Q: What surface of the target does the binder cover?

A: A mostly helical, acidic face with exposed hydrophobic side chains, on the SH3 domain-binding glutamic acid-rich protein from Autobranchia. All structures and outcomes here are computed predictions, untested by experiment.

Q: The target sequence is: MVIKVYISSVTGNSKMRKQQQHVQSTLESFKIDFENIDISCPNNEEDKKFMRANSKTPEGSTVPLPPQIFNEEEYCGDYEDFDLNVEDNLLYEFLKMAPQKKTSEASVTVTGEKPVEEGNENKEESKGEEGGETTE

The starting nanobody is: QVQLVESGGGLVQAGGSLRLSCGASGTSSIPRLMGWYRQASGKQRELVASILRNGREFYADSVKGRFTISRDNAKNTVYLQMNSLKPEDTAVYYCKASTYEDGERVKYWGQGTQVTVSS

The two are predicted to dock like this:
């Protein structure tokens, strides 16, 4: 299970560049493995098409712009969605990752109720769990 | 300025249900992320549920399977259907909206609505 961050390394837009860096550094600080996919690279034309076809722009008469965040082939969101969910301590949920372990110590994670039956905790998708603490 | 107004709180017997509503007024923009937090007396405020403009839902483990969040973007309103209520769900429930305005993060909080679950 790999988080994919679609970026453009040759953008002249300093805002986009800062946003891409923010996503990358945040994932690094949470120790979440991710792959950068540079859509400005000629060899990544298929990836560029995939990003554009599968990203959902919120008010979008515009083409989806980097950064765009995916878990494998599942769309997670754009920069603003990412940033807002990080602020609310929902990063793992936003990334569609199993919140297994100690991401935030808040009551957002599992075990709230019947630890017994919901078996399938053998979901073996928990990776890159880096804890942040929760406050508002 | 944007205001969030909660409604639907009250007193209910354990096992009962309540539906909270939160309307956002004072804006034409639809907040990207809306949600419900709760704070019991003497405890820290905690997330209950949140929902993105595109319909993605997030829940605290303690309420999964019992609570359902939804939103009506045309009415700029978020709802929390609370079923199978327990005394432990007693708290003030706050609506929160998080979004971007003019390129900056902004957050709004409602004033809260009391939910009391008696046994």
């Amino acid at each position: 299970m790999v988080i994919k961050v679609y970026i453009s390394s040759v953008t002249g837009n300093s805002k986009m560049r800062k946003q891409q860096q923010h996503v990358q550094s945040t994932l690094e600080s949470f120790k979440i493995d991710f792959e950068n996919i540079d859509i400005s690279c000629p060899n990544n034309e298929e990836d560029k098409k995939f990003m554009r076809a599968n990203s959902k722009t919120p008010e979008g008469s515009t083409v989806p712009l980097p950064p765009q965040i995916f878990n494998e082939e599942e769309y997670c969101g754009d920069y603003e969605d990412f940033d807002l969910n990080v602020e609310d301590n929902l990063l793992y949920e936003f990334l569609k990752m199993a919140p297994q372990k100690k991401t935030s110590e808040a009551s957002v994670t599992v075990t709230g109720e019947k630890p017994v039956e919901e078996g399938n905790e053998n979901k073996e998708e928990s990776k890159g769990e880096e804890g942040g603490e929760t406050t508002e | 300025q944007v205001q969030l107004v909660e409604s639907g709180g009250g007193l209910v017997q354990a096992g009962g249900s309540l539906r909270l509503s939160c309307g956002a007024s004072g804006t034409s923009s639809i907040p990207r992320l809306m949600g419900w937090y709760r704070q019991a007396s003497g405890k820290q405020r905690e997330l209950v549920a949140s929902i993105l403009r595109n319909g993605r839902e997030f829940y605290a483990d303690s309420v999964k399977g019992r609570f359902t969040i939804s939103r009506d973007n045309a009415k700029n309103t978020v709802y929390l259907q609370m079923n199978s209520l327990k005394p432990e769900d007693t708290a003030v429930y706050y609506c929160k909206a998080s979004t971007y305005e003019d390129g900056e993060r902004v957050k709004y909080w409602g004033q809260g609505t009391q939910v009391t679950v008696s046994s």

How do they meet?

A: Numbering each chain sequentially, without an antibody scheme, binder Arg32, Lys96, Arg105 and Lys107 pair with target carboxylates. Binder Leu33 and Tyr100 rest against target Leu84, and binder Leu47 and Phe58 against target Leu90.

Q: Does Leu33Lys with Arg56Asn strengthen binding?

A: Yes, predicted binding strengthens, and this becomes the working design. In CDR1, Lys33 trades target Leu84 for a hydrogen bond to Asn85 and a salt bridge to Asp88. In CDR2, Arg56 bonds to the target backbone but lies near the target's positive Lys96; Asn56 avoids that while bonding to the backbone of Tyr75 and Cys76. Either substitution could help.

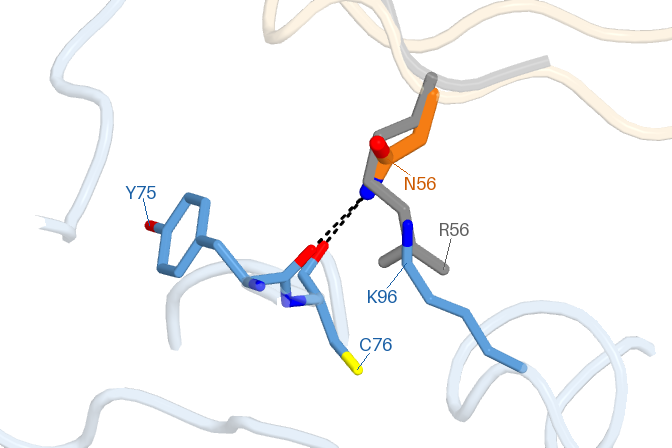
Arg56Asn, old side chain gray and new orange, with target Tyr75, Cys76 and Lys96 in blue. In every panel, a dashed line is a polar contact in that particular model; the discussion ignores those that don't recur across predictions.

Q: Does Asn54Thr with Ser98Thr compromise binding?

A: No, it is predicted to match the working design, which stays. Thr54 keeps target Tyr75 but loses the backbone bond to Cys76, while Thr98 still touches Leu84. New polar contacts from binder Arg53 may compensate.

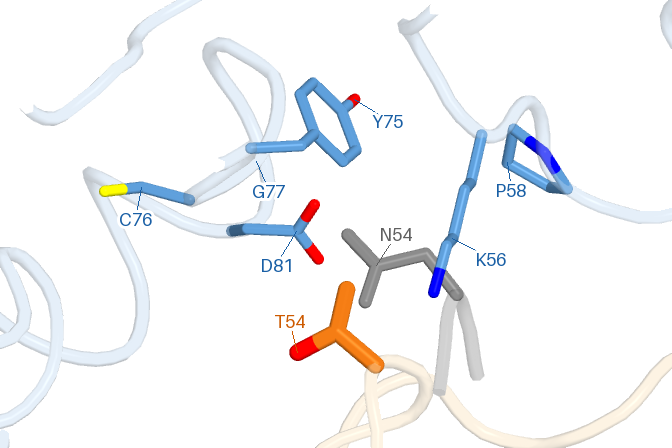
Asn54Thr with target Tyr75, Cys76 and Asp81.

Q: Were the binder to carry Arg32Lys and Leu52Phe, how would it fare?

A: Likely far worse. Arg32 forms salt bridges with target Asp78, Glu80 and Asp81, whereas Lys32 here keeps only Glu80. Phe52 stays on target Phe94 but moves from Asp81 to Asn85, and its bulk may be what shifts the binder.

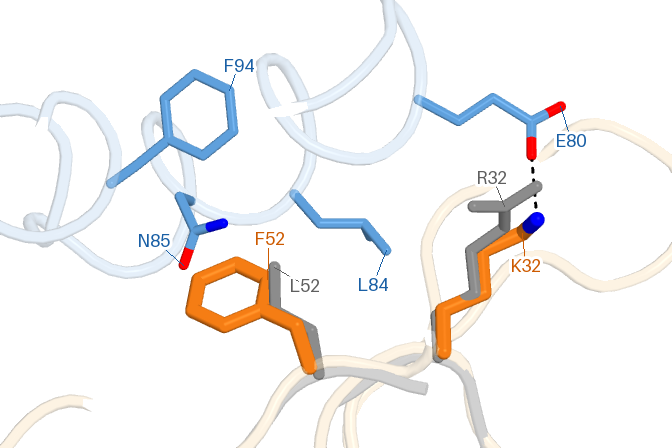
Arg32Lys and Leu52Phe with target Glu80, Leu84, Asn85 and Phe94.

Q: What would you expect Arg53Ser with Arg105Pro to do?

A: Probably nothing, so the working design stays. Ser53 lets go of target Pro58 and Glu59, and Pro105 in CDR3 gives up salt bridges to Asp83 and Glu87. These contacts may be dispensable, or offset by extra packing from binder Phe58.

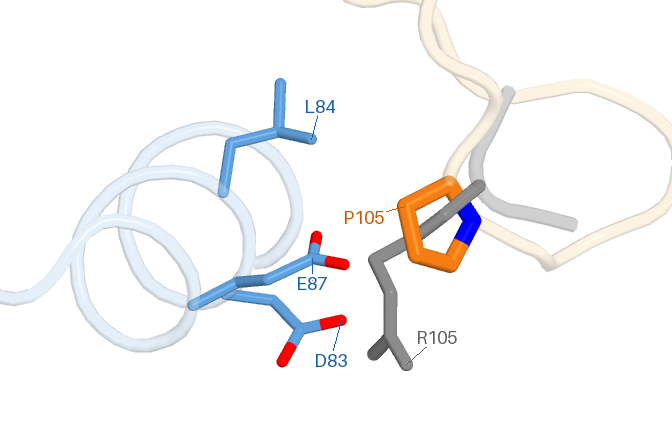
Arg105Pro with target Asp83, Leu84 and Glu87.

Q: Does Arg32Ser with Ser50Lys strengthen binding?

A: No, predicted binding is far weaker, and the candidate cannot be placed reliably. Serine cannot replace Arg32's salt bridges, and Lys50 might put a charge beside target Leu90, but both explanations are conjecture.

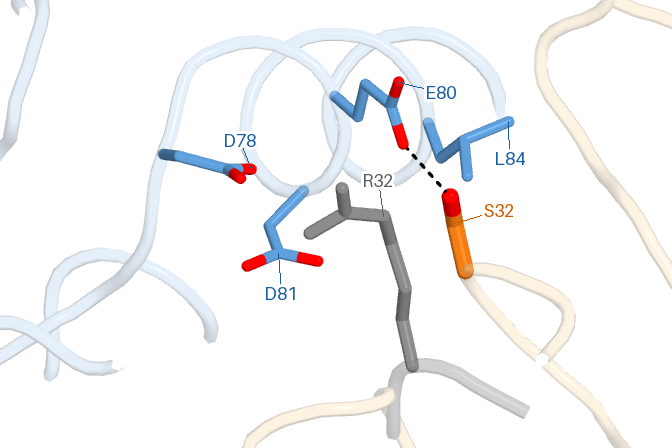
Arg32Ser with target Asp78, Glu80, Asp81 and Leu84.

Q: Does Arg32Met with Phe58Trp compromise binding?

A: Yes, in the prediction it does. Neutral Met32 leaves the target's acidic cluster, which binder Arg53 takes over. Trp58 keeps target Leu90 and Glu93 and adds a hydrogen bond to the latter, so the lost charge seems the likelier cause.

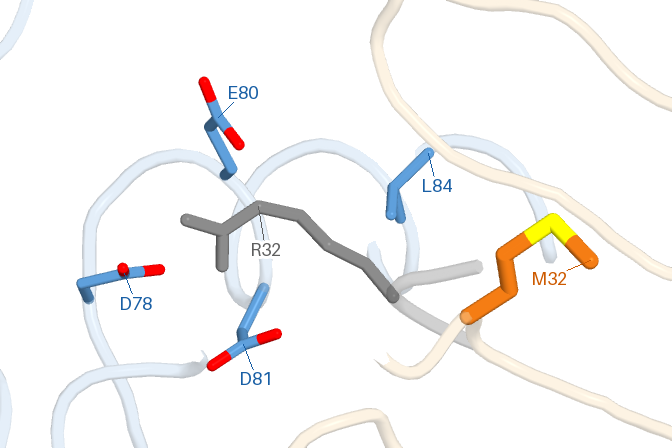
Arg32Met with target Asp78, Glu80, Asp81 and Leu84.

Q: How would a candidate with Phe58Lys and Lys96Asn fare?

A: Likely far worse. Lys58 abandons the packing against target Leu90 and Glu93, and binder Asn96 loses the salt bridge to target Asp88. Binder Leu47 also comes off Leu90, so both hydrophobic cover and charge pairing may suffer.

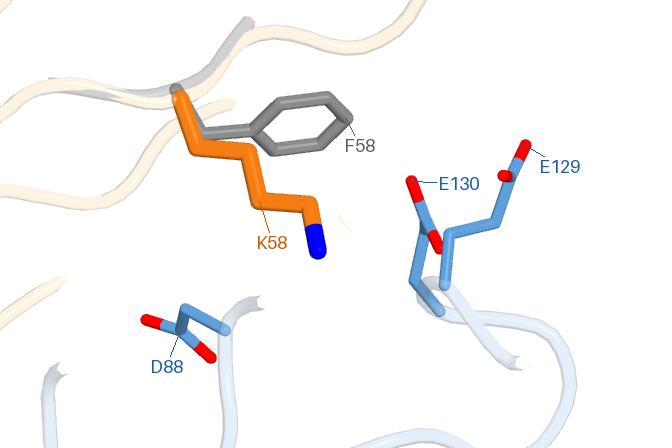
Phe58Lys with target Asp88, Glu129 and Glu130.

Q: What should Arg32Lys with Phe58Ile do to binding?

A: It is predicted to strengthen it greatly, making this the working design. Lys32 now bridges target Asp78 and Asp81 while lying against Glu80 and Leu84. Ile58 touches Leu90 and Glu93 as phenylalanine does, and binder Lys33 gains Leu84. The smaller hydrophobe may let the binder settle better, though the contacts hardly explain so large a gain.

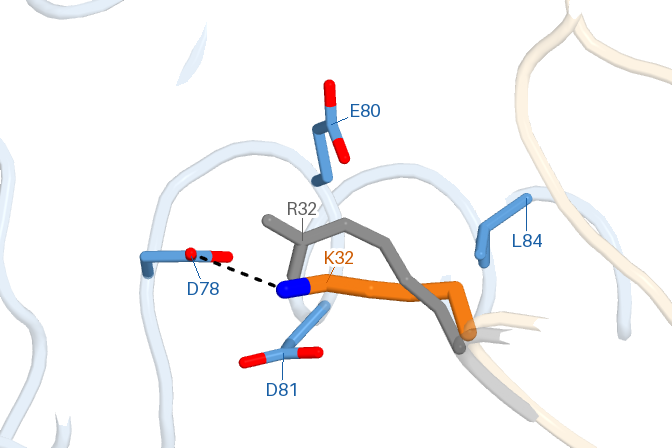
Arg32Lys with target Asp78, Glu80, Asp81 and Leu84.

Q: Does Ser98Gly with Tyr100Met strengthen binding?

A: No, modelled binding gets weaker. In CDR3, Gly98 only grazes target Leu84, which serine rests against. Met100 keeps Glu80 and Leu84 but has no hydroxyl for tyrosine's hydrogen bond to Asp83.

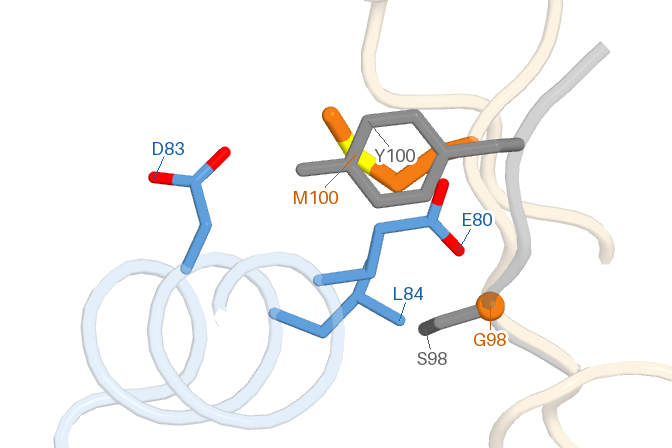
Tyr100Met and Ser98Gly with target Glu80, Asp83 and Leu84.

Q: Does Tyr100Met with Arg105Pro compromise binding?

A: Yes, predicted binding drops. The hydrogen bond to target Asp83 goes again, along with Arg105's salt bridges to Asp83 and Glu87. Since an earlier candidate tolerates Pro105, suspicion falls on losing the tyrosine.

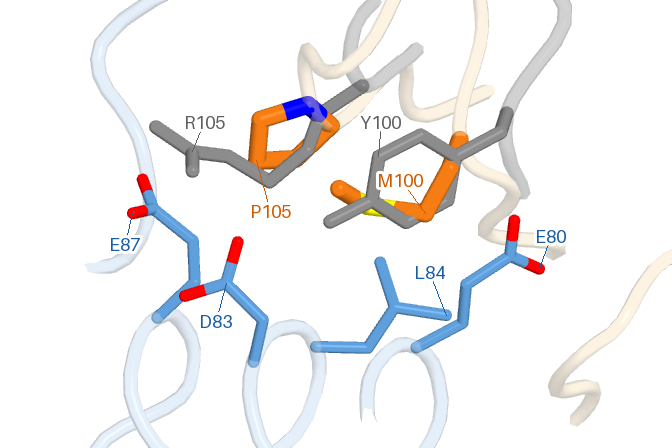
Tyr100Met and Arg105Pro with target Glu80, Asp83, Leu84 and Glu87.

Q: Were the binder to carry Asn56Arg and Lys96Leu, how would it do?

A: Likely far worse. Arg56 regains its old backbone bonds but again brings a positive charge near target Lys96. The binder's own position 96, now leucine, loses its salt bridge to target Asp88. Both changes plausibly cost something.

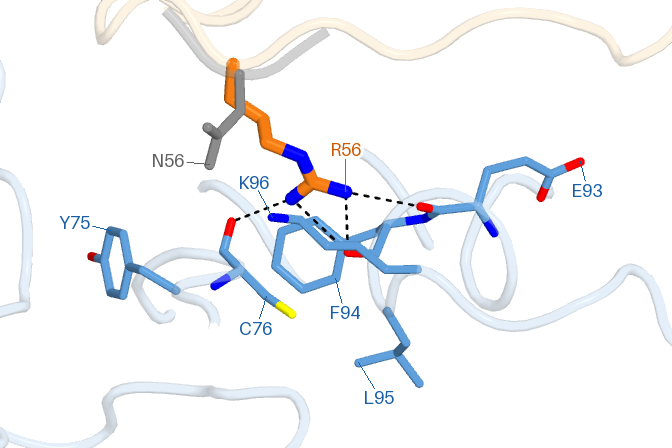
Asn56Arg with target Tyr75, Cys76, Glu93, Phe94 and Lys96.

Q: What would you expect from Ile58Lys with Thr99His?

A: Much weaker predicted binding, with no dependable placement on the target. Ile58 covers target Leu90 and Glu93, while Thr99 merely brushes Leu84. Charge at 58 is the likelier problem, echoing the earlier lysine there.

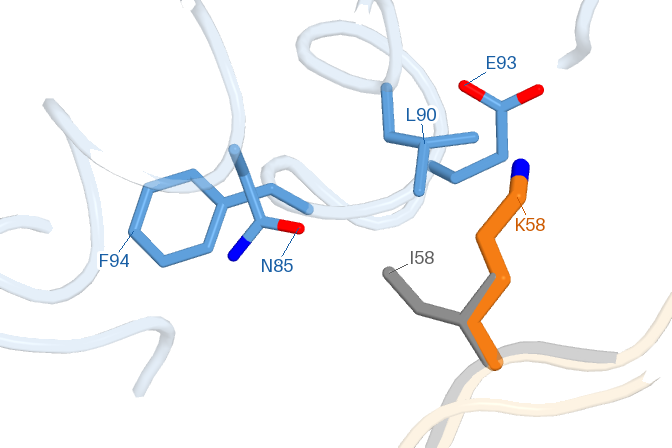
Ile58Lys, overlaid on the working design's pose, with target Asn85, Leu90, Glu93 and Phe94.

Q: Does Ser98Gly with Lys107Ser strengthen binding?

A: No, computed binding stays about the same, and the working design is kept. Gly98 loses most contact with target Leu84, and Ser107 drops the salt bridge to Glu87. Binder Arg105 also pairs with Glu87, perhaps making Lys107 redundant.

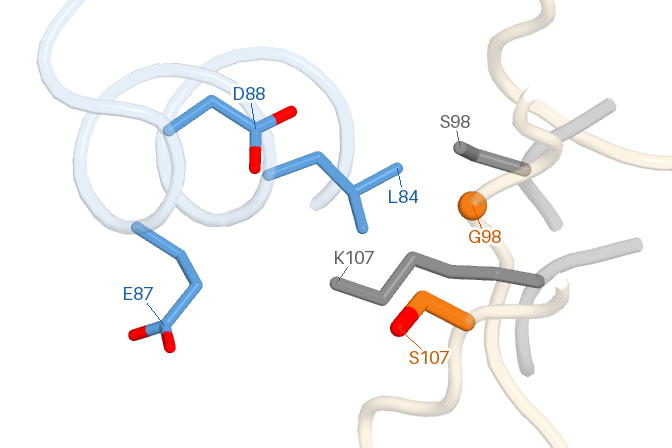
Ser98Gly and Lys107Ser with target Leu84, Glu87 and Asp88.

Q: Does Leu52Tyr with Arg53Tyr compromise binding?

A: Yes, severely, according to the prediction. Tyr52 keeps target Phe94 but exchanges Asp81 for a hydrogen bond to Asn85. Tyr53 engages Pro58 and the backbone of Glu59, a residue arginine scarcely reaches. However, binder Lys33 loses Leu84 and Asn54 its bond to Asp81, suggesting the rings unsettle their neighbours.

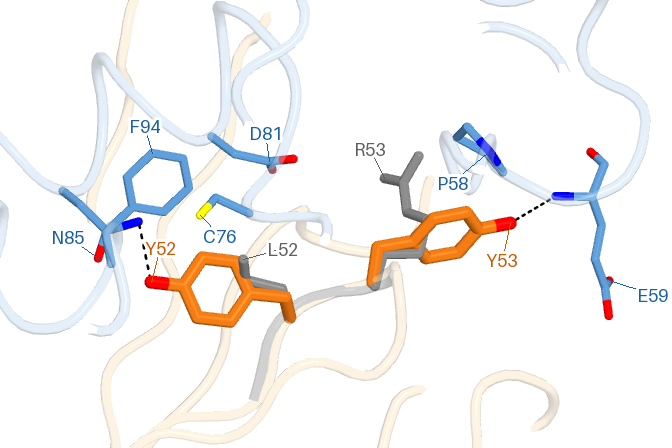
Leu52Tyr and Arg53Tyr with target Pro58, Glu59, Asp81, Asn85 and Phe94.

Q: How would the binder fare with Leu52Phe and Arg53Asp?

A: Likely far worse. Phe52 retains target Phe94 but loses Asp81. Asp53 gains a salt bridge to target Lys56 yet sits near the like-charged Asp81, and binder Lys33 and Asn54 lose contacts. Bulk and repulsion may both contribute.

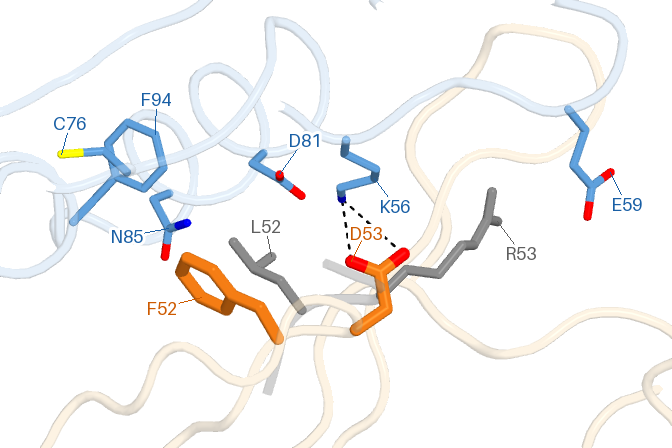
Leu52Phe and Arg53Asp with target Lys56, Asp81, Asn85 and Phe94.

Q: Which design is best overall?

A: The one carrying Arg32Lys, Leu33Lys, Arg56Asn and Phe58Ile. It is predicted to bind far better than the start, with a confidently modelled interface.

Its sequence is: QVQLVESGGGLVQAGGSLRLSCGASGTSSIPKKMGWYRQASGKQRELVASILRNGNEIYADSVKGRFTISRDNAKNTVYLQMNSLKPEDTAVYYCKASTYEDGERVKYWGQGTQVTVSS

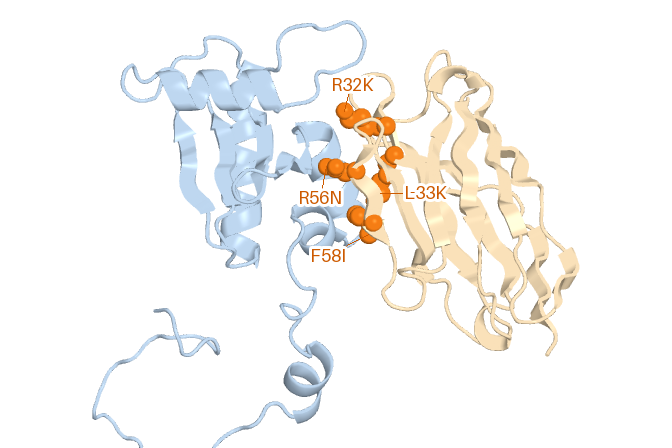
The final complex, target pale blue and binder pale orange, with substituted side chains as orange spheres.

Q: What does this target want from a binder?

A: The predictions favor positive side chains at binder position 32, facing target Asp78 and Asp81, and at 33 and 96, facing Asp88. They favor aliphatic Leu52 and Ile58 over target Phe94 and Leu90, neutral Asn56 along the backbone of Tyr75 and Cys76, and Tyr100 covering Leu84 while bonding to Asp83. Binder positions 98, 105 and 107 seem more forgiving.

They disfavor a neutral residue at 32 or 96, an aromatic ring at 52, arginine at 56, lysine at 58 and methionine at 100. Because the substitutions come in pairs, each preference is an inference. Even on this acidic surface, positive charge appears useful only in particular places.